Minibinder substitutions against an Acinetobacter stercoris DUF1311 protein

The target was a DUF1311 domain-containing protein from Acinetobacter stercoris, possibly just one domain of it. Its site was mostly helical, with hydrophobic side chains set among charged and polar ones.

Target sequence: MAFCAVLSLFNTAYADSICDQIEELAGKIMFERQSGLPLNEAIKQSEIIKEKAQEISETNPQSSKMGLFVAKLSYDLTQEAYRQPFYDGENGKNLAVEKYRQDAKFMCMQDRSKE

Starting binder, 77 residues: MTKEEKLAEFKEKLGERFMARNRKENEERGIPSFAAIVSDPEYRKKFSPEEKKKALASVVESAINFMEVHAEMLKEQ

All structures and binding outcomes here are predictions, with no affinity measurements behind them. The binder initially laid helix 4 along the site, supported by helices 2 and 3. Substitutions refer to the binder, and each mutant was compared with the parent, the best design up to then.

1. Given A63F and A71D, the mutant was expected to bind less well than the parent. In helix 4, A63 had touched target I49, whereas phenylalanine reached target Q21, I22, L25 and V70. D71 hydrogen-bonded to target N60 and S63, but binder H70 lost its bond to that serine. The new contacts may have unseated the helix, though neither substitution was tested alone.

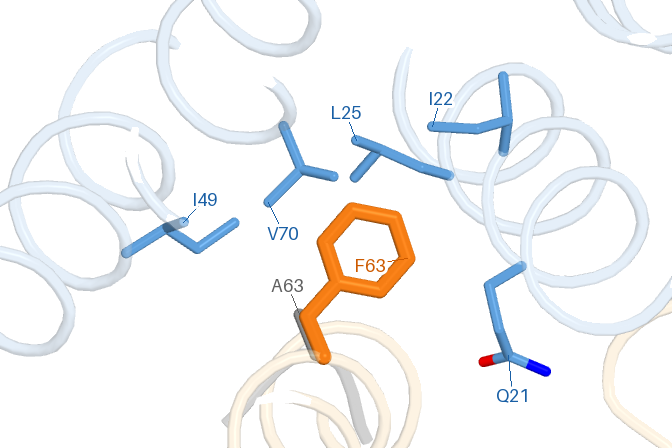
A63F beside target Q21, I22, L25, I49 and V70, with the old side chain gray, the new one orange and target residues blue. Throughout, dashed lines are the polar contacts of just the one model drawn; only those that persist from model to model count as bonds in the text.

2. With S39R and P41I, the model expected greatly diminished binding. S39 in helix 2 had hydrogen-bonded to target E98, and P41 in helix 3 had rested against target E90 and N94. The mutant could not be placed reliably, so arginine's bulk and the loss of proline's backbone restraint remained only possible causes.

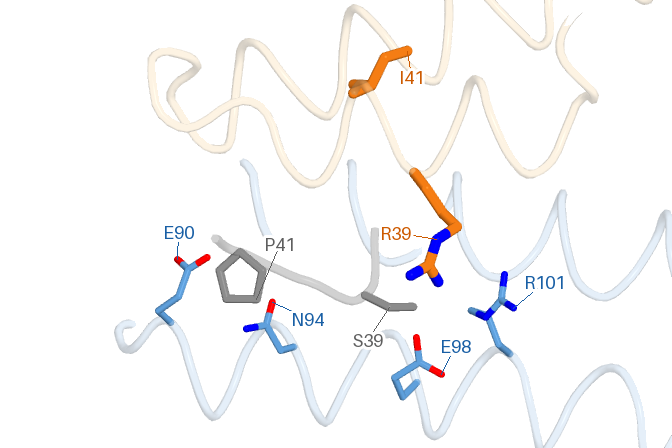
S39R and P41I laid onto the parent's pose, near target E90, N94, E98 and R101.

3. With M67I, binding was likely to be comparable. Isoleucine kept methionine's contacts with target A53, I56 and G67 and exchanged target K52 for V70. This patch apparently accepted either hydrophobic shape, and the parent was retained.

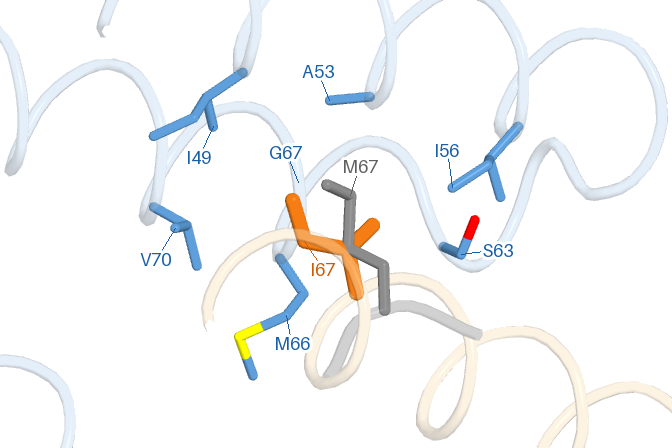
M67I among target I49, A53, I56, S63, M66, G67 and V70.

4. R44K was a probable impairment. The helix 3 arginine had lain against target F31, formed a salt bridge with E90 and hydrogen-bonded to N94. Lysine only grazed E90, suggesting that charge alone could not replace the reach and bonding of the guanidinium group.

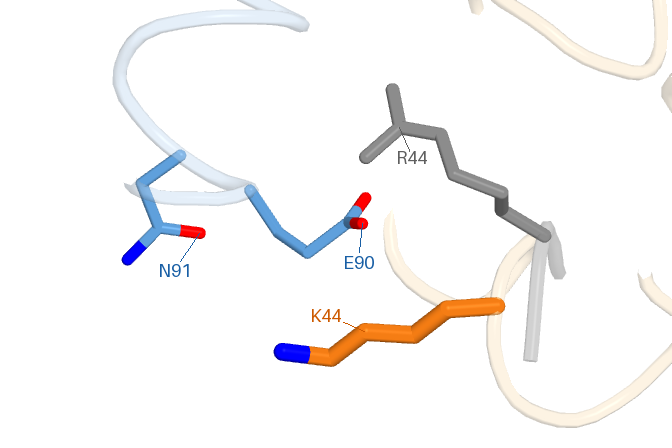
R44K near target E90 and N91, with the old binder laid onto the new pose.

5. Given L56S, the mutant was expected to surpass the parent in binding. Leucine, in helix 4, had leaned on target K28 and F31. Serine kept the F31 contact, hydrogen-bonded to target E32 and made a backbone-mediated bond with K28. A small hydroxyl probably suited this charged edge better than a hydrocarbon, and the mutant became the parent.

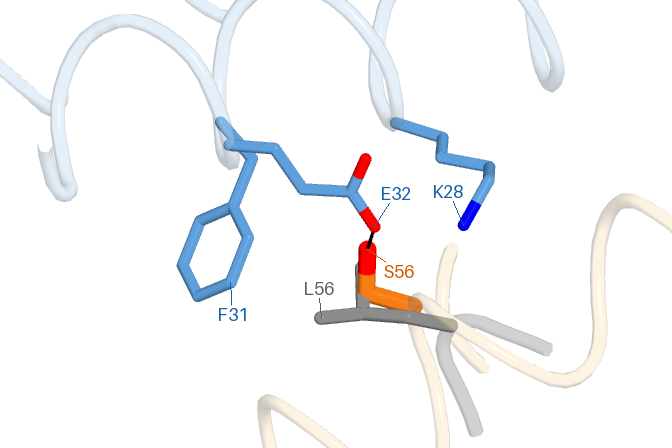
L56S beside target K28, F31 and E32.

6. For I64W, the model expected diminished binding. Tryptophan kept isoleucine's contact with target K52 and added target I56, but farther back along helix 4, binder S56 lost its hydrogen bonds to target K28 and E32. The large ring may have gained local contact at the expense of the helix's fit.

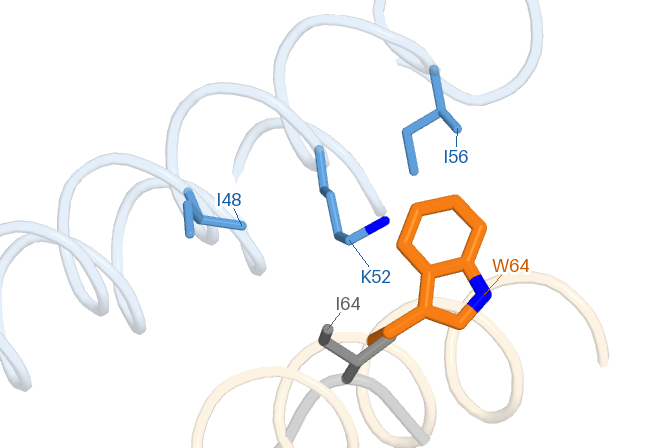
I64W near target I48, K52 and I56.

7. With V38L, binding was likely to be poorer. Valine, in helix 2, had touched target V97 and R101, while leucine kept V97 and reached toward G27 and F31. Binder F34 lost target G27 and binder S56 lost target F31, as though the longer side chain had crowded its neighbours.

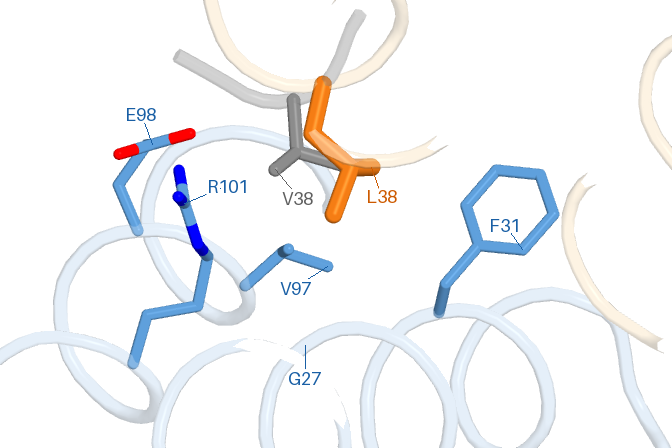
V38L among target G27, F31, V97, E98 and R101.

8. H70L was a probable severe impairment. Late in helix 4, histidine had touched target S63 and M66, and leucine held only M66. Binder S56 also lost its bond to target E32. A polar ring may suit the serine better, though these modest changes did not fully explain so large a drop.

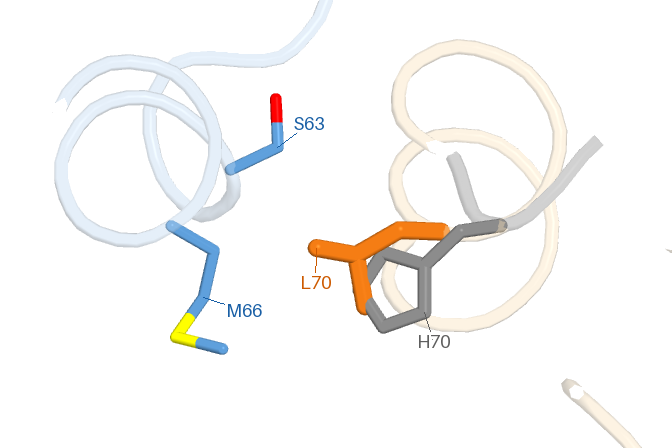
H70L beside target S63 and M66.

9. Given E12D and L14K, the mutant was expected to fall far short of the parent in binding, and no dependable pose emerged. In helix 1, E12 had no stable target contact and L14 merely brushed target S17, so the contacts offered little explanation. Lysine might have disturbed the binder's own packing, or aspartate its helix.

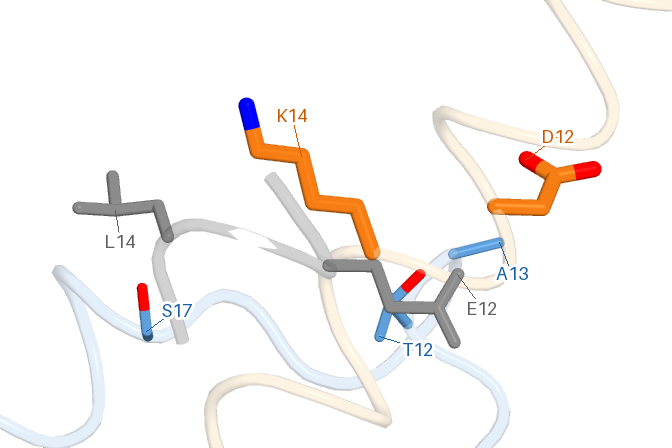
L14K and E12D laid onto the parent's pose, near target T12, A13 and S17.

10. For V59E, the model expected sharply diminished binding and found no convincing placement. This helix 4 valine had nestled against target E24, L25 and K28. Glutamate would probably have been partly buried beside the like charge of E24, a cost that nearby K28 apparently could not offset.

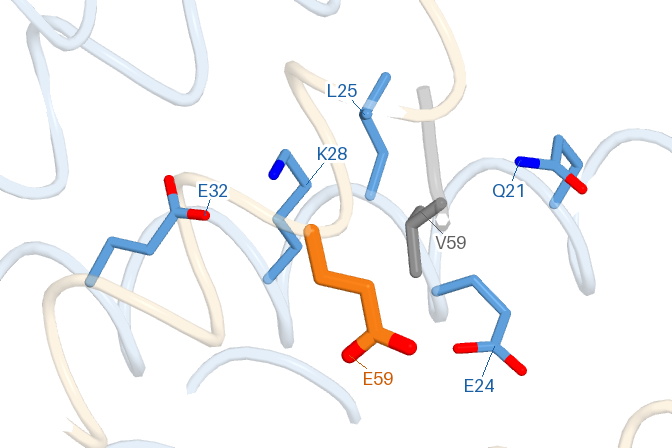
V59E laid onto the parent's pose, near target Q21, E24, L25, K28 and E32.

11. With K11Q and E12I, binding was likely to be comparable. K11, in helix 1, had sat near the like charge of target R112. Glutamine removed that pairing and hydrogen-bonded to target S17, while position 12 still made no lasting contact. The chemistry looked helpful, but the pair did not displace the parent.

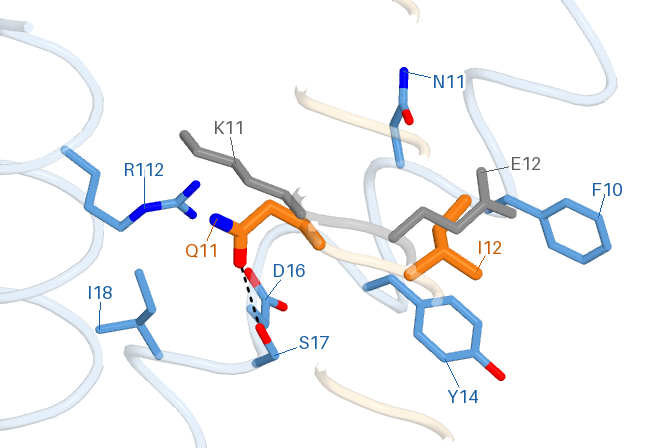
K11Q and E12I near target F10, N11, Y14, D16, S17, I18 and R112.

12. K11D was a probable improvement. In place of lysine's unfavorable approach to target R112, aspartate settled against target D16 and S17, hydrogen-bonding to the serine's side chain and backbone. Binder G15 also gained a backbone-mediated bond with S17. Since the glutamine mutant had also escaped R112, the benefit plausibly came from the short carboxylate's fit, despite the like charge of D16. This mutant became the parent.

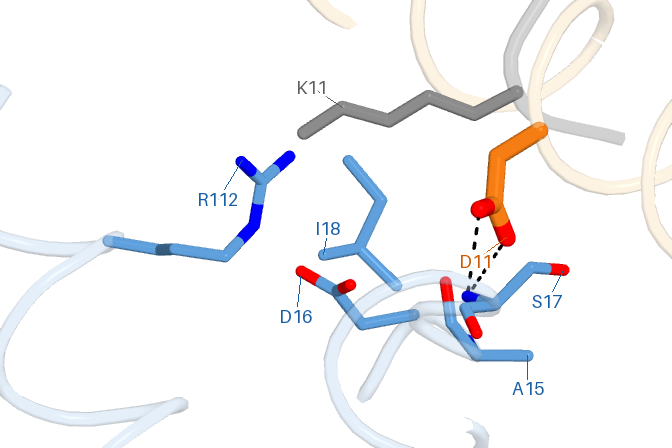
K11D beside target A15, D16, S17, I18 and R112.

13. Given V38L and S56L, the mutant was expected to bind far less well than the parent. L38 kept target V97 but lost R101. L56 still touched target E32 but gave up serine's F31 contact and its hydrogen bonds to K28 and E32. Both may have contributed, as leucine had been the less favored residue at each position in earlier parents.

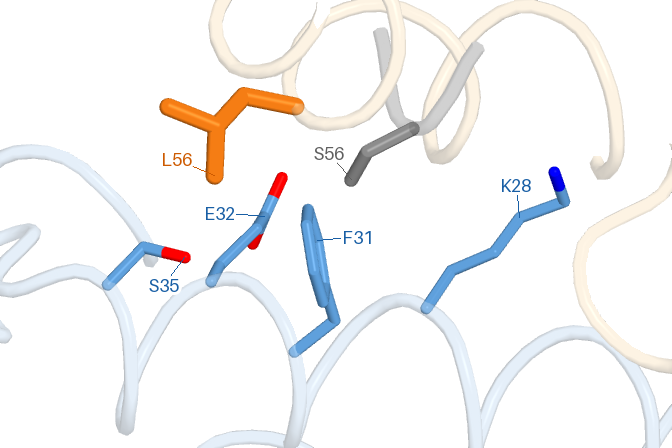
S56L near target K28, F31, E32 and S35.

14. For F18H and F66Y, the model expected improved binding. In helix 1, histidine turned phenylalanine's contact with target Q21 into a hydrogen bond. In helix 4, tyrosine preserved the ring's contacts with target S17, I18, Q21 and M66 and added hydrogen bonds to S17 and the I18 backbone. Binder S62 also bonded to Q21. Polar rings seemed to suit this partly polar surface, though their separate contributions were unknown. Both were carried forward.

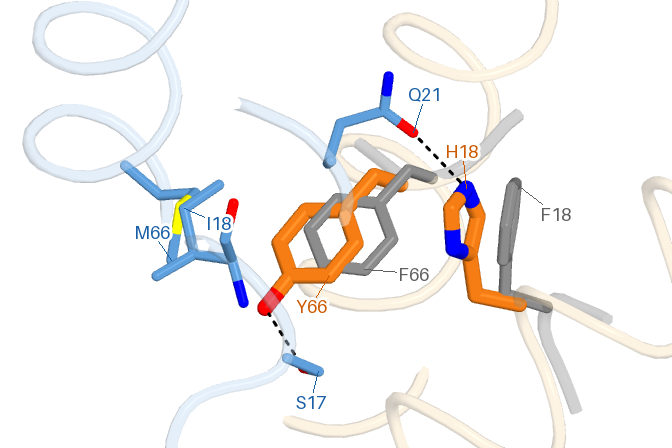
F66Y and F18H beside target S17, I18, Q21 and M66.

15. With D11E and E68R, binding was likely to be much poorer. Glutamate formed a salt bridge with target R112 but abandoned aspartate's contacts with target A15, D16 and S17. In helix 4, R68 lost the salt bridge to target K52 and scarcely reached target I56. The pose shifted, and either the longer acid or the charge reversal could have been responsible.

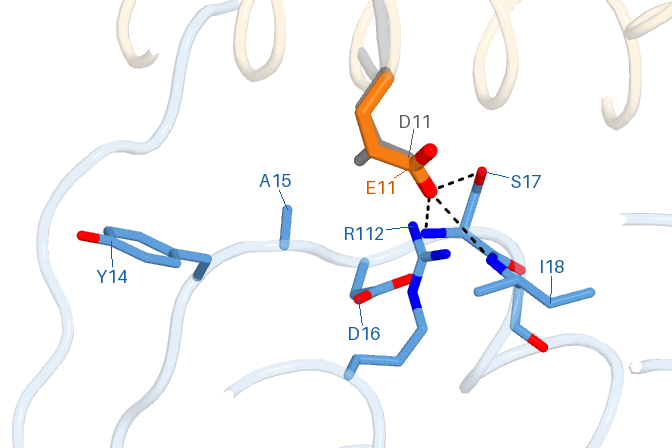
D11E near target Y14, A15, D16, S17, I18 and R112.

16. H70P was a probable severe impairment, leaving no trustworthy pose. Histidine had rested on target S63 and M66. Proline removed that ring and, lacking a backbone amide hydrogen, probably distorted helix 4 as well.

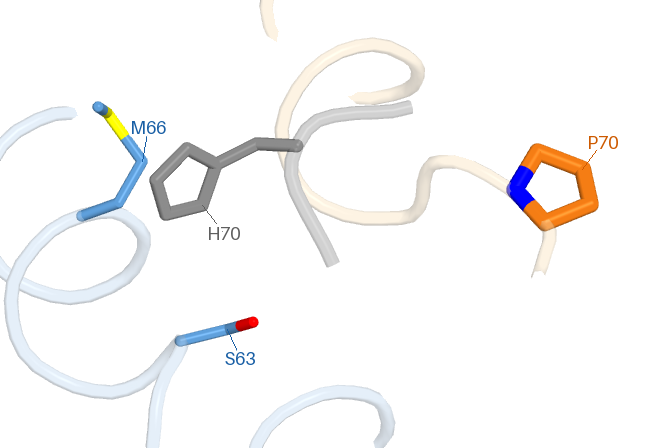
H70P laid onto the parent's pose, near target S63 and M66.

17. Given A63E and K75E, the mutant was expected to fall short of the parent in binding. E63 kept alanine's contacts with target Q21 and L25 and added I49, placing a charge among hydrophobic side chains. Near the end of helix 4, E75 hydrogen-bonded to target N60, which lysine had simply touched. Binder S62 lost its bond to target Q21. Burying the acid at 63 was a plausible cost, but it was not tested alone.

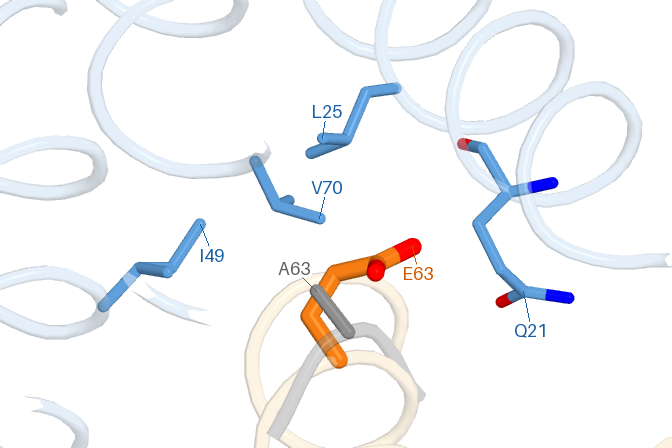
A63E among target Q21, L25, I49 and V70.

The best design was mutant 14, carrying K11D, F18H, L56S and F66Y. It was predicted to bind far better than the starting binder, with a confidently modelled interface.

Final sequence: MTKEEKLAEFDEKLGERHMARNRKENEERGIPSFAAIVSDPEYRKKFSPEEKKKASASVVESAINYMEVHAEMLKEQ

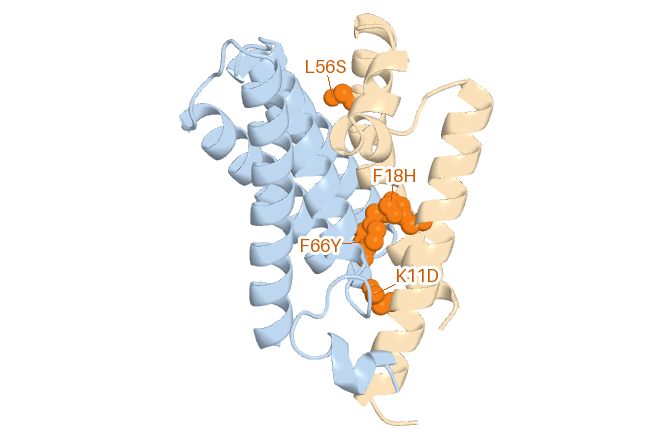
The final complex, with the target pale blue, the binder pale orange and side chains that differ from the start as orange spheres.

Overall, the predictions favored a compact hydrophobic face on binder helix 4: valine at 59 against target E24, L25 and K28, alanine at 63, isoleucine at 64, and methionine or isoleucine at 67. Around it they favored well-fitted polar groups in the binder: aspartate at 11 for the target's A15 to S17 stretch, serine at 56 for target E32, histidine at 70 for target S63 and M66, and histidine at 18 together with tyrosine at 66 for target Q21, S17 and I18. Binder V38 and R44 were worth keeping, as perhaps was E68 opposite target K52.

The predictions disfavored extra bulk at binder positions 38 and 64, an acid at 59, lysine at 44, and leucine or proline at 70. Bulk or charge at 63, and the changes tried at 39 and 41 and at 12 and 14, were suspect only in pairs. Added contacts often came with weaker predicted binding when they cost others elsewhere along the interface.